The nanobody in this series covers a mostly helical surface of a bacterial YCII-related domain-containing protein. Glycines and alanines form low patches between bulkier hydrophobic side chains, and a neighboring strand offers polar groups at the edge.

Target sequence: MEYMLMYWETAEDEACRNDPARAGPYWAAWTAYIGALQASGCMTSGNGLQPPATATTVRIRGGQRQVQDGPFADTREHLGGYVILDVESLDQALEWAARAPCAATGGTEVRPVEPPPPGITPR

Starting nanobody: EVQLVESGGGLVQPGRSLTLSCAASGSTGDDLADGWYRQAPGKQRELVAAIVQSYTMYADSVKGRFTISRDNAKNSIYLQMNSLRPEDTALYYCARTRIRRFDIFYWGQGTQVTVSS

Every structure and outcome here is computed, and none comes from measurement. Residues are numbered sequentially along each chain, without an antibody numbering scheme. Each round mutates the parent sequence, meaning the best design so far, and only improvements are carried forward.

## Round 1: Position 102

What does Phe102→Leu do in the binder's CDR3 loop? Predicted binding is stronger, and Leu102 enters the parent sequence. Phenylalanine lies against the target's Ile34, Met43 and Gly46 through Gly48. Leucine keeps Ile34 but turns to Trp27, Trp30 and Thr31, suggesting that its branched side chain fits the hydrophobic helix face better.

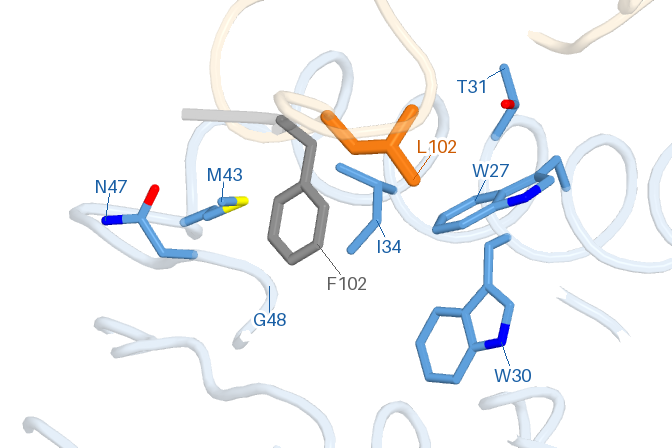
Phe102→Leu, with the old side chain gray, the new one orange, and target residues including Trp27, Trp30, Ile34 and Asn47 blue. Throughout, dashed lines are the polar contacts of just the one model drawn; the discussion ignores those that don't recur across predictions.

## Round 2: Position 105

How does Phe105→Thr fare? It is computed to be highly unfavorable. Threonine hydrogen-bonds to the target's Gln38 but gives up the ring's packing against Ile34, Gly35 and Gln38. The binder's Leu102 also loses both target tryptophans, so the polar bonds seem a poor exchange for hydrophobic coverage.

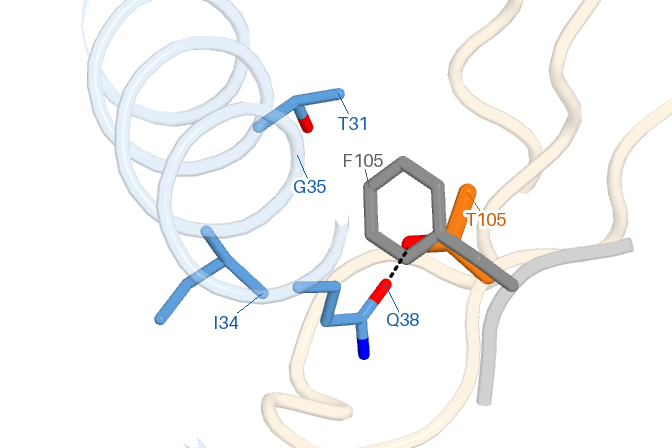
Phe105→Thr beside target Thr31, Ile34, Gly35 and Gln38.

## Round 3: Proline in CDR3

What follows from Leu102→Pro? Predicted binding is weaker. Proline retains the target's Ile34 but no longer reaches Trp27, Trp30 or Thr31, probably because its side chain curls back onto the backbone.

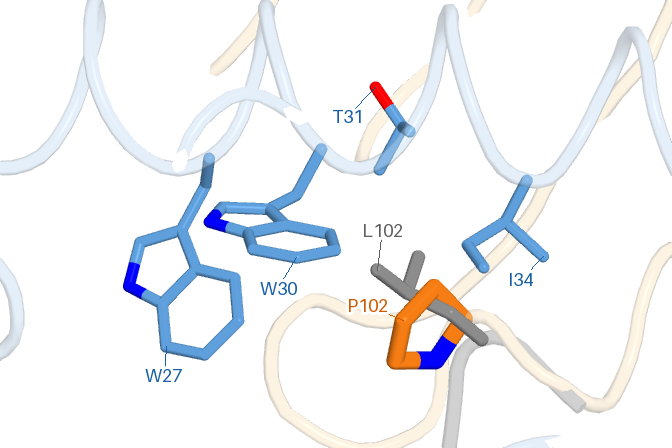
Leu102→Pro with target Trp27, Trp30, Thr31 and Ile34.

## Round 4: Positions 53, 57 and 103

What happens with Gln53→Leu, Met57→Ile and Asp103→Gly together? The combination is computed to be favorable, and all three join the parent sequence. Leu53 rests on the target's Ala23, which glutamine only grazes, while Ile57 preserves contact with target Ala28. Gly103 adds a backbone hydrogen bond to target Asn47, perhaps helped by glycine's flexibility. No single mutation can take the credit.

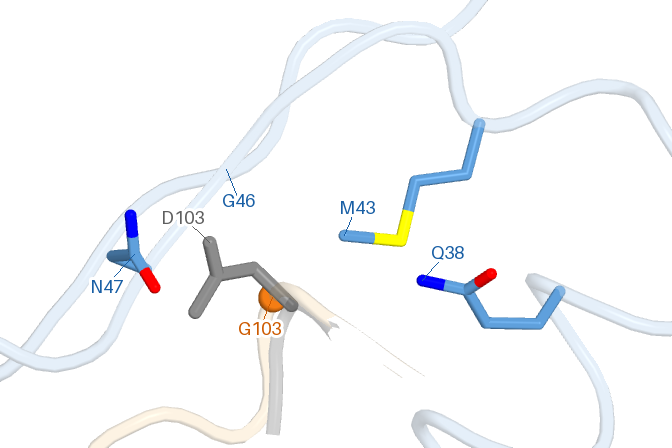
Asp103→Gly near target Gln38, Met43, Gly46 and Asn47.

## Round 5: Position 55

Does Tyr55→Met matter in CDR2? It makes predicted binding weaker. Both side chains cover the target's Gly24 and Pro25, but methionine misses Ala28, which may account for the difference.

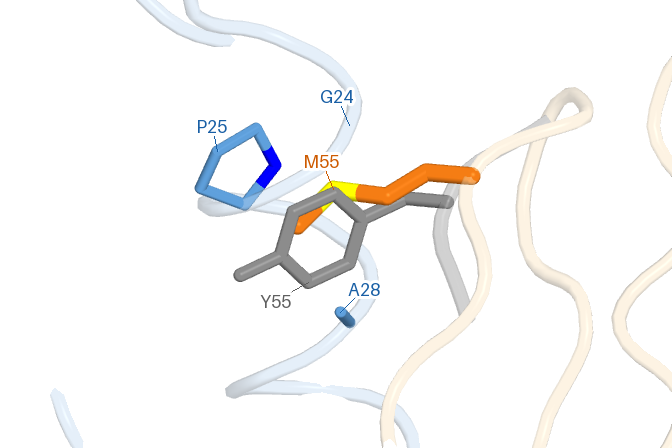
Tyr55→Met beside target Gly24, Pro25 and Ala28.

## Round 6: Across the CDRs

What comes of Gly29→Ser, Ile57→Tyr and Gly103→Phe? Predicted binding is about the same, so the parent sequence stays. The binder's Ser29 makes no lasting contact, and Tyr57 still meets target Ala28. Phe103 spreads over a target patch including Ile34, Met43 and Val83, but the binder's Ala33 and Val52 come off target Thr31. Gains and losses may cancel.

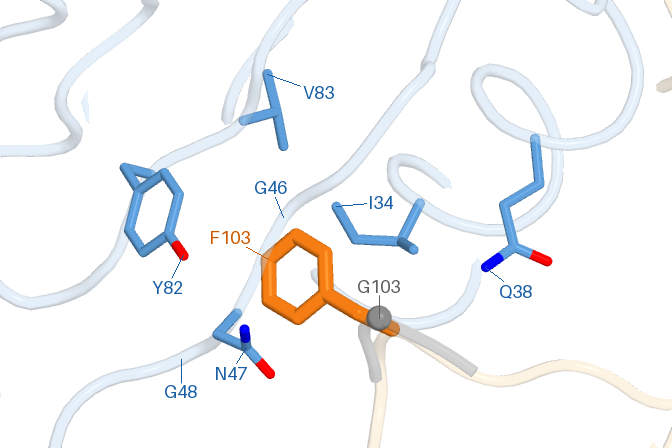
Gly103→Phe among target residues including Ile34, Gln38, Asn47 and Val83.

## Round 7: Position 101

How about Arg101→Asn? It is computed to be roughly neutral and is not kept. Asparagine hydrogen-bonds to the target's Asn47, which arginine only brushes. The new bond may do little more than replace bonds to water.

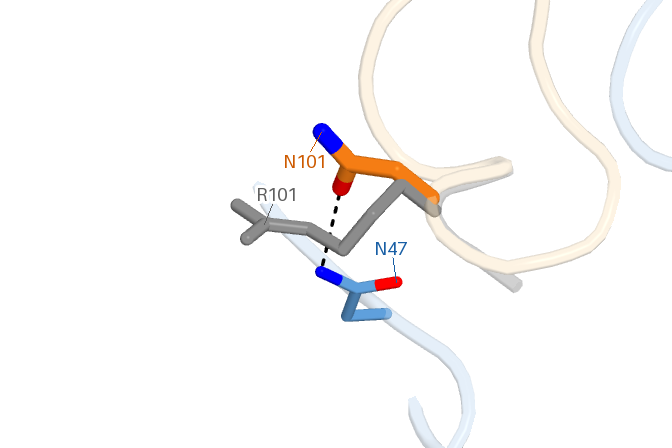
Arg101→Asn next to target Asn47.

## Round 8: Position 33

What is the effect of Ala33→Gln in CDR1? Predicted binding is far weaker. Glutamine keeps alanine's contact with the target's Thr31 and adds a hydrogen bond, but the binder's Val52 and Leu102 both lose that threonine. The longer side chain appears to crowd out its neighbors.

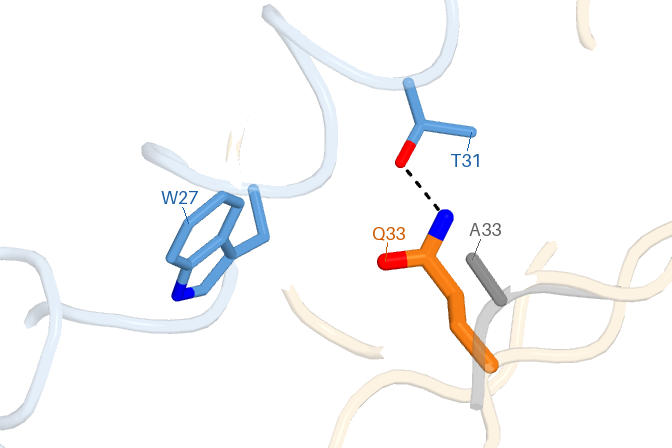
Ala33→Gln with target Trp27 and Thr31.

## Round 9: Positions 53, 100 and 105

How do Leu53→Trp, Arg100→Asp and Phe105→Tyr combine? They are computed to be very unfavorable. Trp53 extends to the target's Gly24 and Trp27, and Tyr105 bonds to the backbone of target Thr31. However, Asp100 loses arginine's hydrogen bond to target Asn18, and the binder's Val52 and Leu102 leave Thr31. Either loss could outweigh the additions.

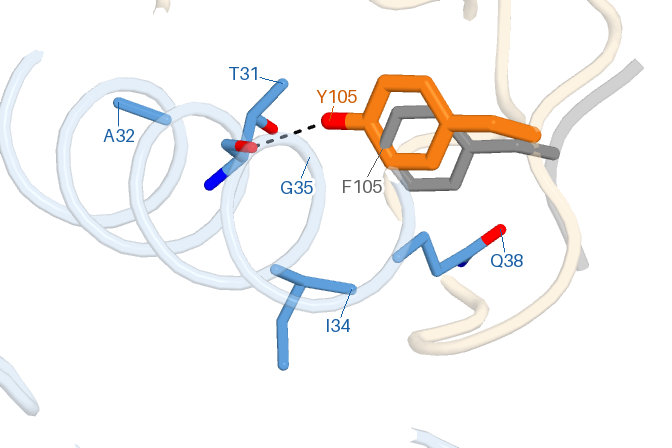
Phe105→Tyr against target Thr31, Ala32, Ile34, Gly35 and Gln38.

## Round 10: Tryptophan in CDR3

Where does Phe105→Trp lead? Predicted binding is stronger, and the parent sequence takes Trp105. The larger ring holds the target's Ile34, Gly35 and Gln38 and also reaches Thr31. A broad, flat side chain plausibly suits the space over Gly35, which has no side chain. Elsewhere, the binder's Arg100 gains a hydrogen bond to the backbone of target Arg17, while its Gly103 loses one to Gln38.

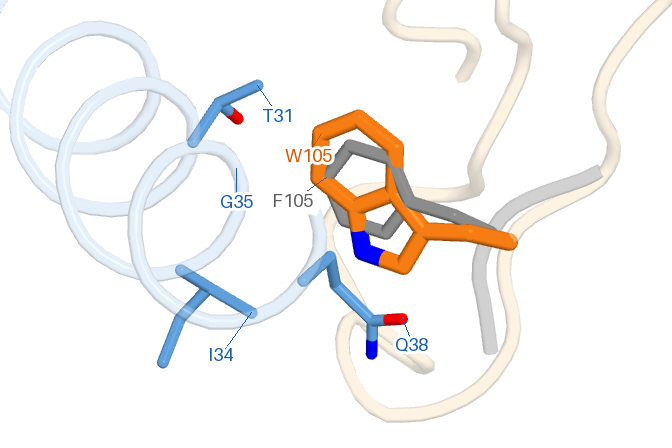
Phe105→Trp beside target Thr31, Ile34, Gly35 and Gln38.

## Round 11: Positions 52, 99 and 101

What do Val52→Ala, Ile99→Val and Arg101→Phe do together? They leave predicted binding much weaker. Ala52 falls short of the target's Thr31, while Val99 still touches target Trp27. Phe101 gains a backbone hydrogen bond to target Gly48, but the binder's Gly103 loses its bond to Asn47. Trimming two hydrophobic side chains may loosen the fit, though the effects cannot be separated.

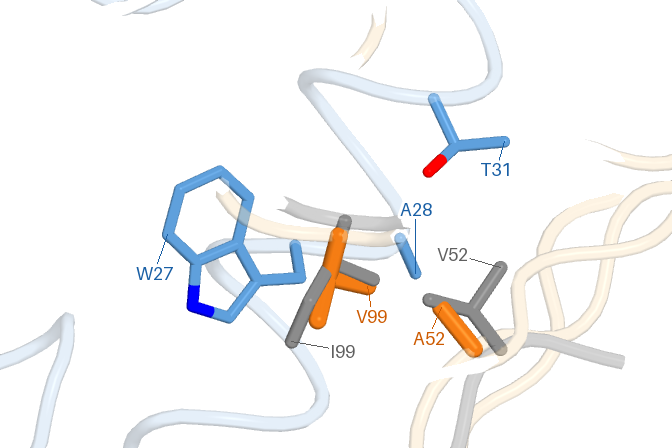
Val52→Ala and Ile99→Val near target Trp27, Ala28 and Thr31.

## Round 12: Position 52

And Val52→Phe alone? This is computed to be strongly unfavorable. The ring keeps the target's Trp27 and Ala28 but trades Thr31 for Gly24. The binder's Tyr55 loses Ala28 and its Gly103 loses the Asn47 bond, suggesting that the extra bulk disturbs the surrounding fit.

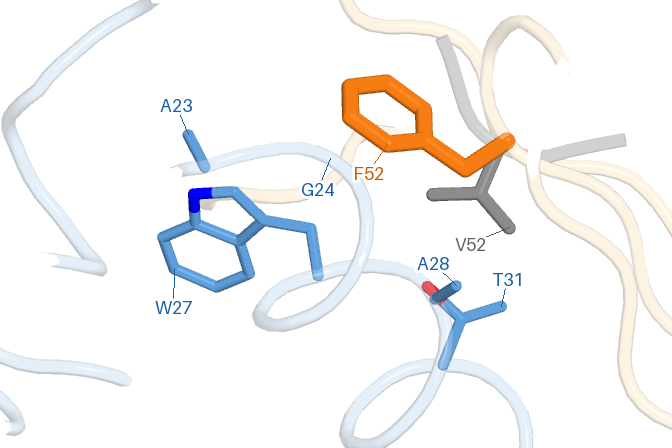
Val52→Phe with target Ala23, Gly24, Trp27, Ala28 and Thr31.

## Round 13: Positions 54, 57 and 103

What results from Ser54→Gly, Ile57→Glu and Gly103→Asn? Predicted binding is weaker, which the contacts do not explain. Position 54 has no stable contact either way, Glu57 settles against target Ala28, and Asn103 hydrogen-bonds to the target's Asn47 and Gly46 backbone in place of glycine's backbone bond.

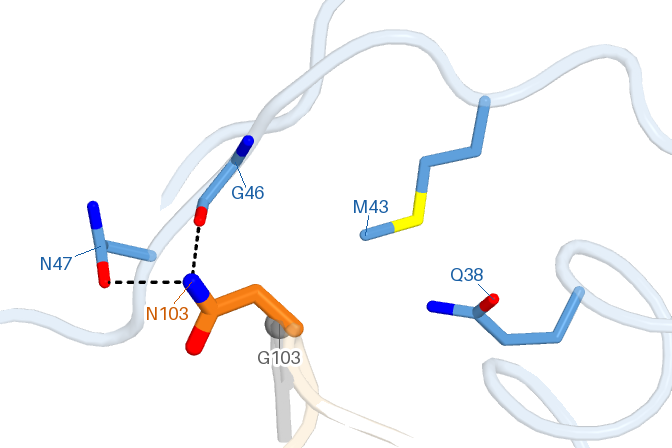
Gly103→Asn near target Gln38, Met43, Gly46 and Asn47.

## Round 14: Positions 55, 100 and 101

How does the binder respond to Tyr55→Phe, Arg100→Glu and Arg101→Tyr? The set is computed to be highly unfavorable. Phe55 keeps tyrosine's contacts, but Glu100 loses the hydrogen bonds to the target's Arg17 backbone and Asn18. Tyr101 only skims target Asn47, and the binder's Gly103 stops bonding to it. The CDR3 mutations look the likelier cause.

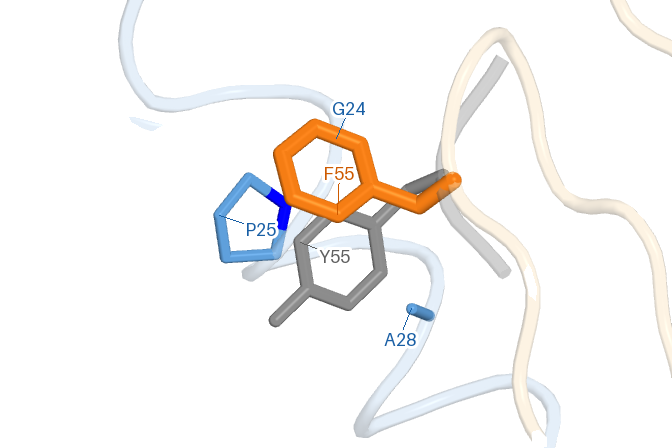
Tyr55→Phe beside target Gly24, Pro25 and Ala28.

## Round 15: Positions 53, 99 and 102

What about Leu53→Asn, Ile99→Val and Leu102→Phe? Predicted binding is far weaker. Asn53 lets go of the target's Ala23, while Val99 stays on target Trp27. Phe102 leaves the target's Trp27, Trp30 and Thr31 for the region around Met43 and Asn47. This agrees with round 1, although the other mutations may contribute.

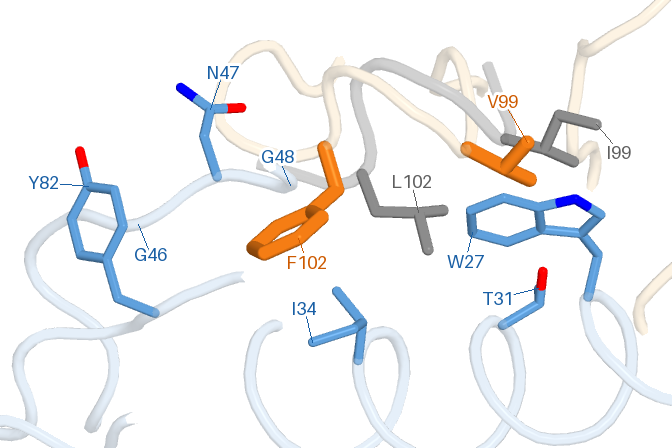
Leu102→Phe and Ile99→Val among target residues including Trp27, Thr31, Ile34 and Asn47.

## Round 16: Isoleucine in CDR2

Does Tyr55→Ile shift the balance? Predicted binding is essentially unchanged, and tyrosine stays. Isoleucine loses the target's Pro25 but keeps Gly24 and Ala28. Set beside methionine's result, this hints that covering Ala28 matters more than having a ring.

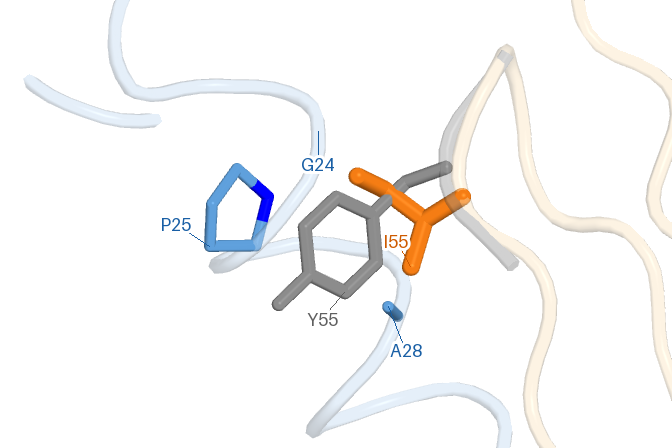
Tyr55→Ile with target Gly24, Pro25 and Ala28.

## Round 17: Asparagine in CDR3

What does Trp105→Asn bring? It is computed to be very unfavorable. A hydrogen bond to the target's Gln38 replaces the ring's packing along the helix, and the binder's Leu102 slips off target Trp27 and Thr31. As with threonine, a small polar residue here seems unable to cover the helix or support Leu102.

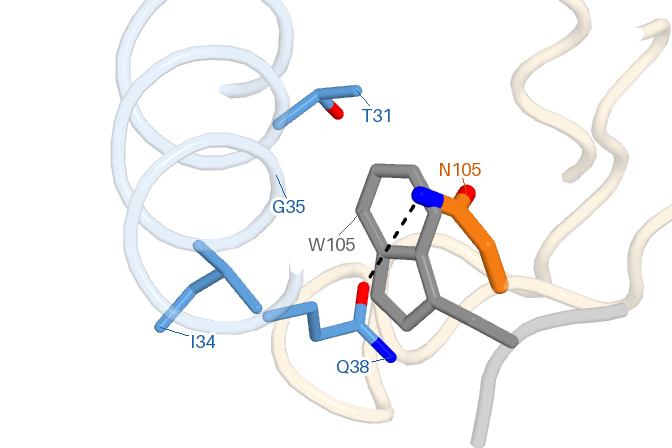
Trp105→Asn beside target Thr31, Ile34, Gly35 and Gln38.

## What the predictions favor

The best design comes from round 10 and carries Gln53→Leu, Met57→Ile, Phe102→Leu, Asp103→Gly and Phe105→Trp. Its predicted binding is far stronger than the starting nanobody's, and its interface is modelled with confidence.

Final sequence: EVQLVESGGGLVQPGRSLTLSCAASGSTGDDLADGWYRQAPGKQRELVAAIVLSYTIYADSVKGRFTISRDNAKNSIYLQMNSLRPEDTALYYCARTRIRRLGIWYWGQGTQVTVSS

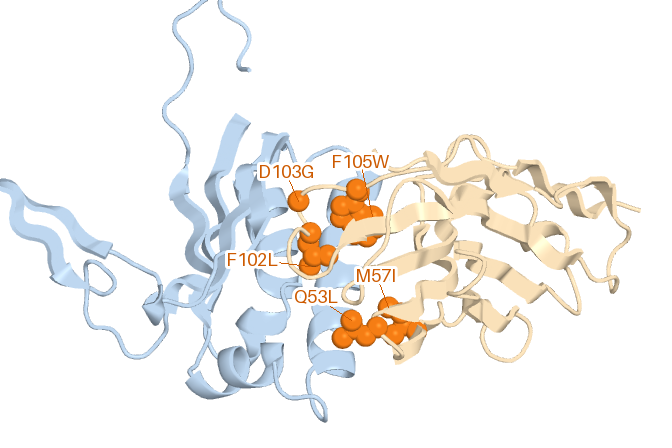
The whole complex, with the target pale blue, the binder pale orange, and side chains that differ from the start as orange spheres.

The predictions favor close hydrophobic coverage of the target helix from Trp27 to Gln38. On the binder, that means leucine at 102, a large aromatic at 105 (preferably tryptophan), and compact Ala33 and Val52 against target Thr31. Position 55 accepts tyrosine or isoleucine. Around the edge, the favored binder has Leu53 on target Ala23, Arg100 bonding to target Arg17 and Asn18, and Gly103 bonding to target Asn47, though support for these three comes only from combined mutations.

The predictions argue against small polar residues at 105, proline or phenylalanine at 102, methionine at 55, extra bulk at 33 or 52, and probably acidic residues at 100. On this surface, a new hydrogen bond is not expected to make up for lost packing against the helix.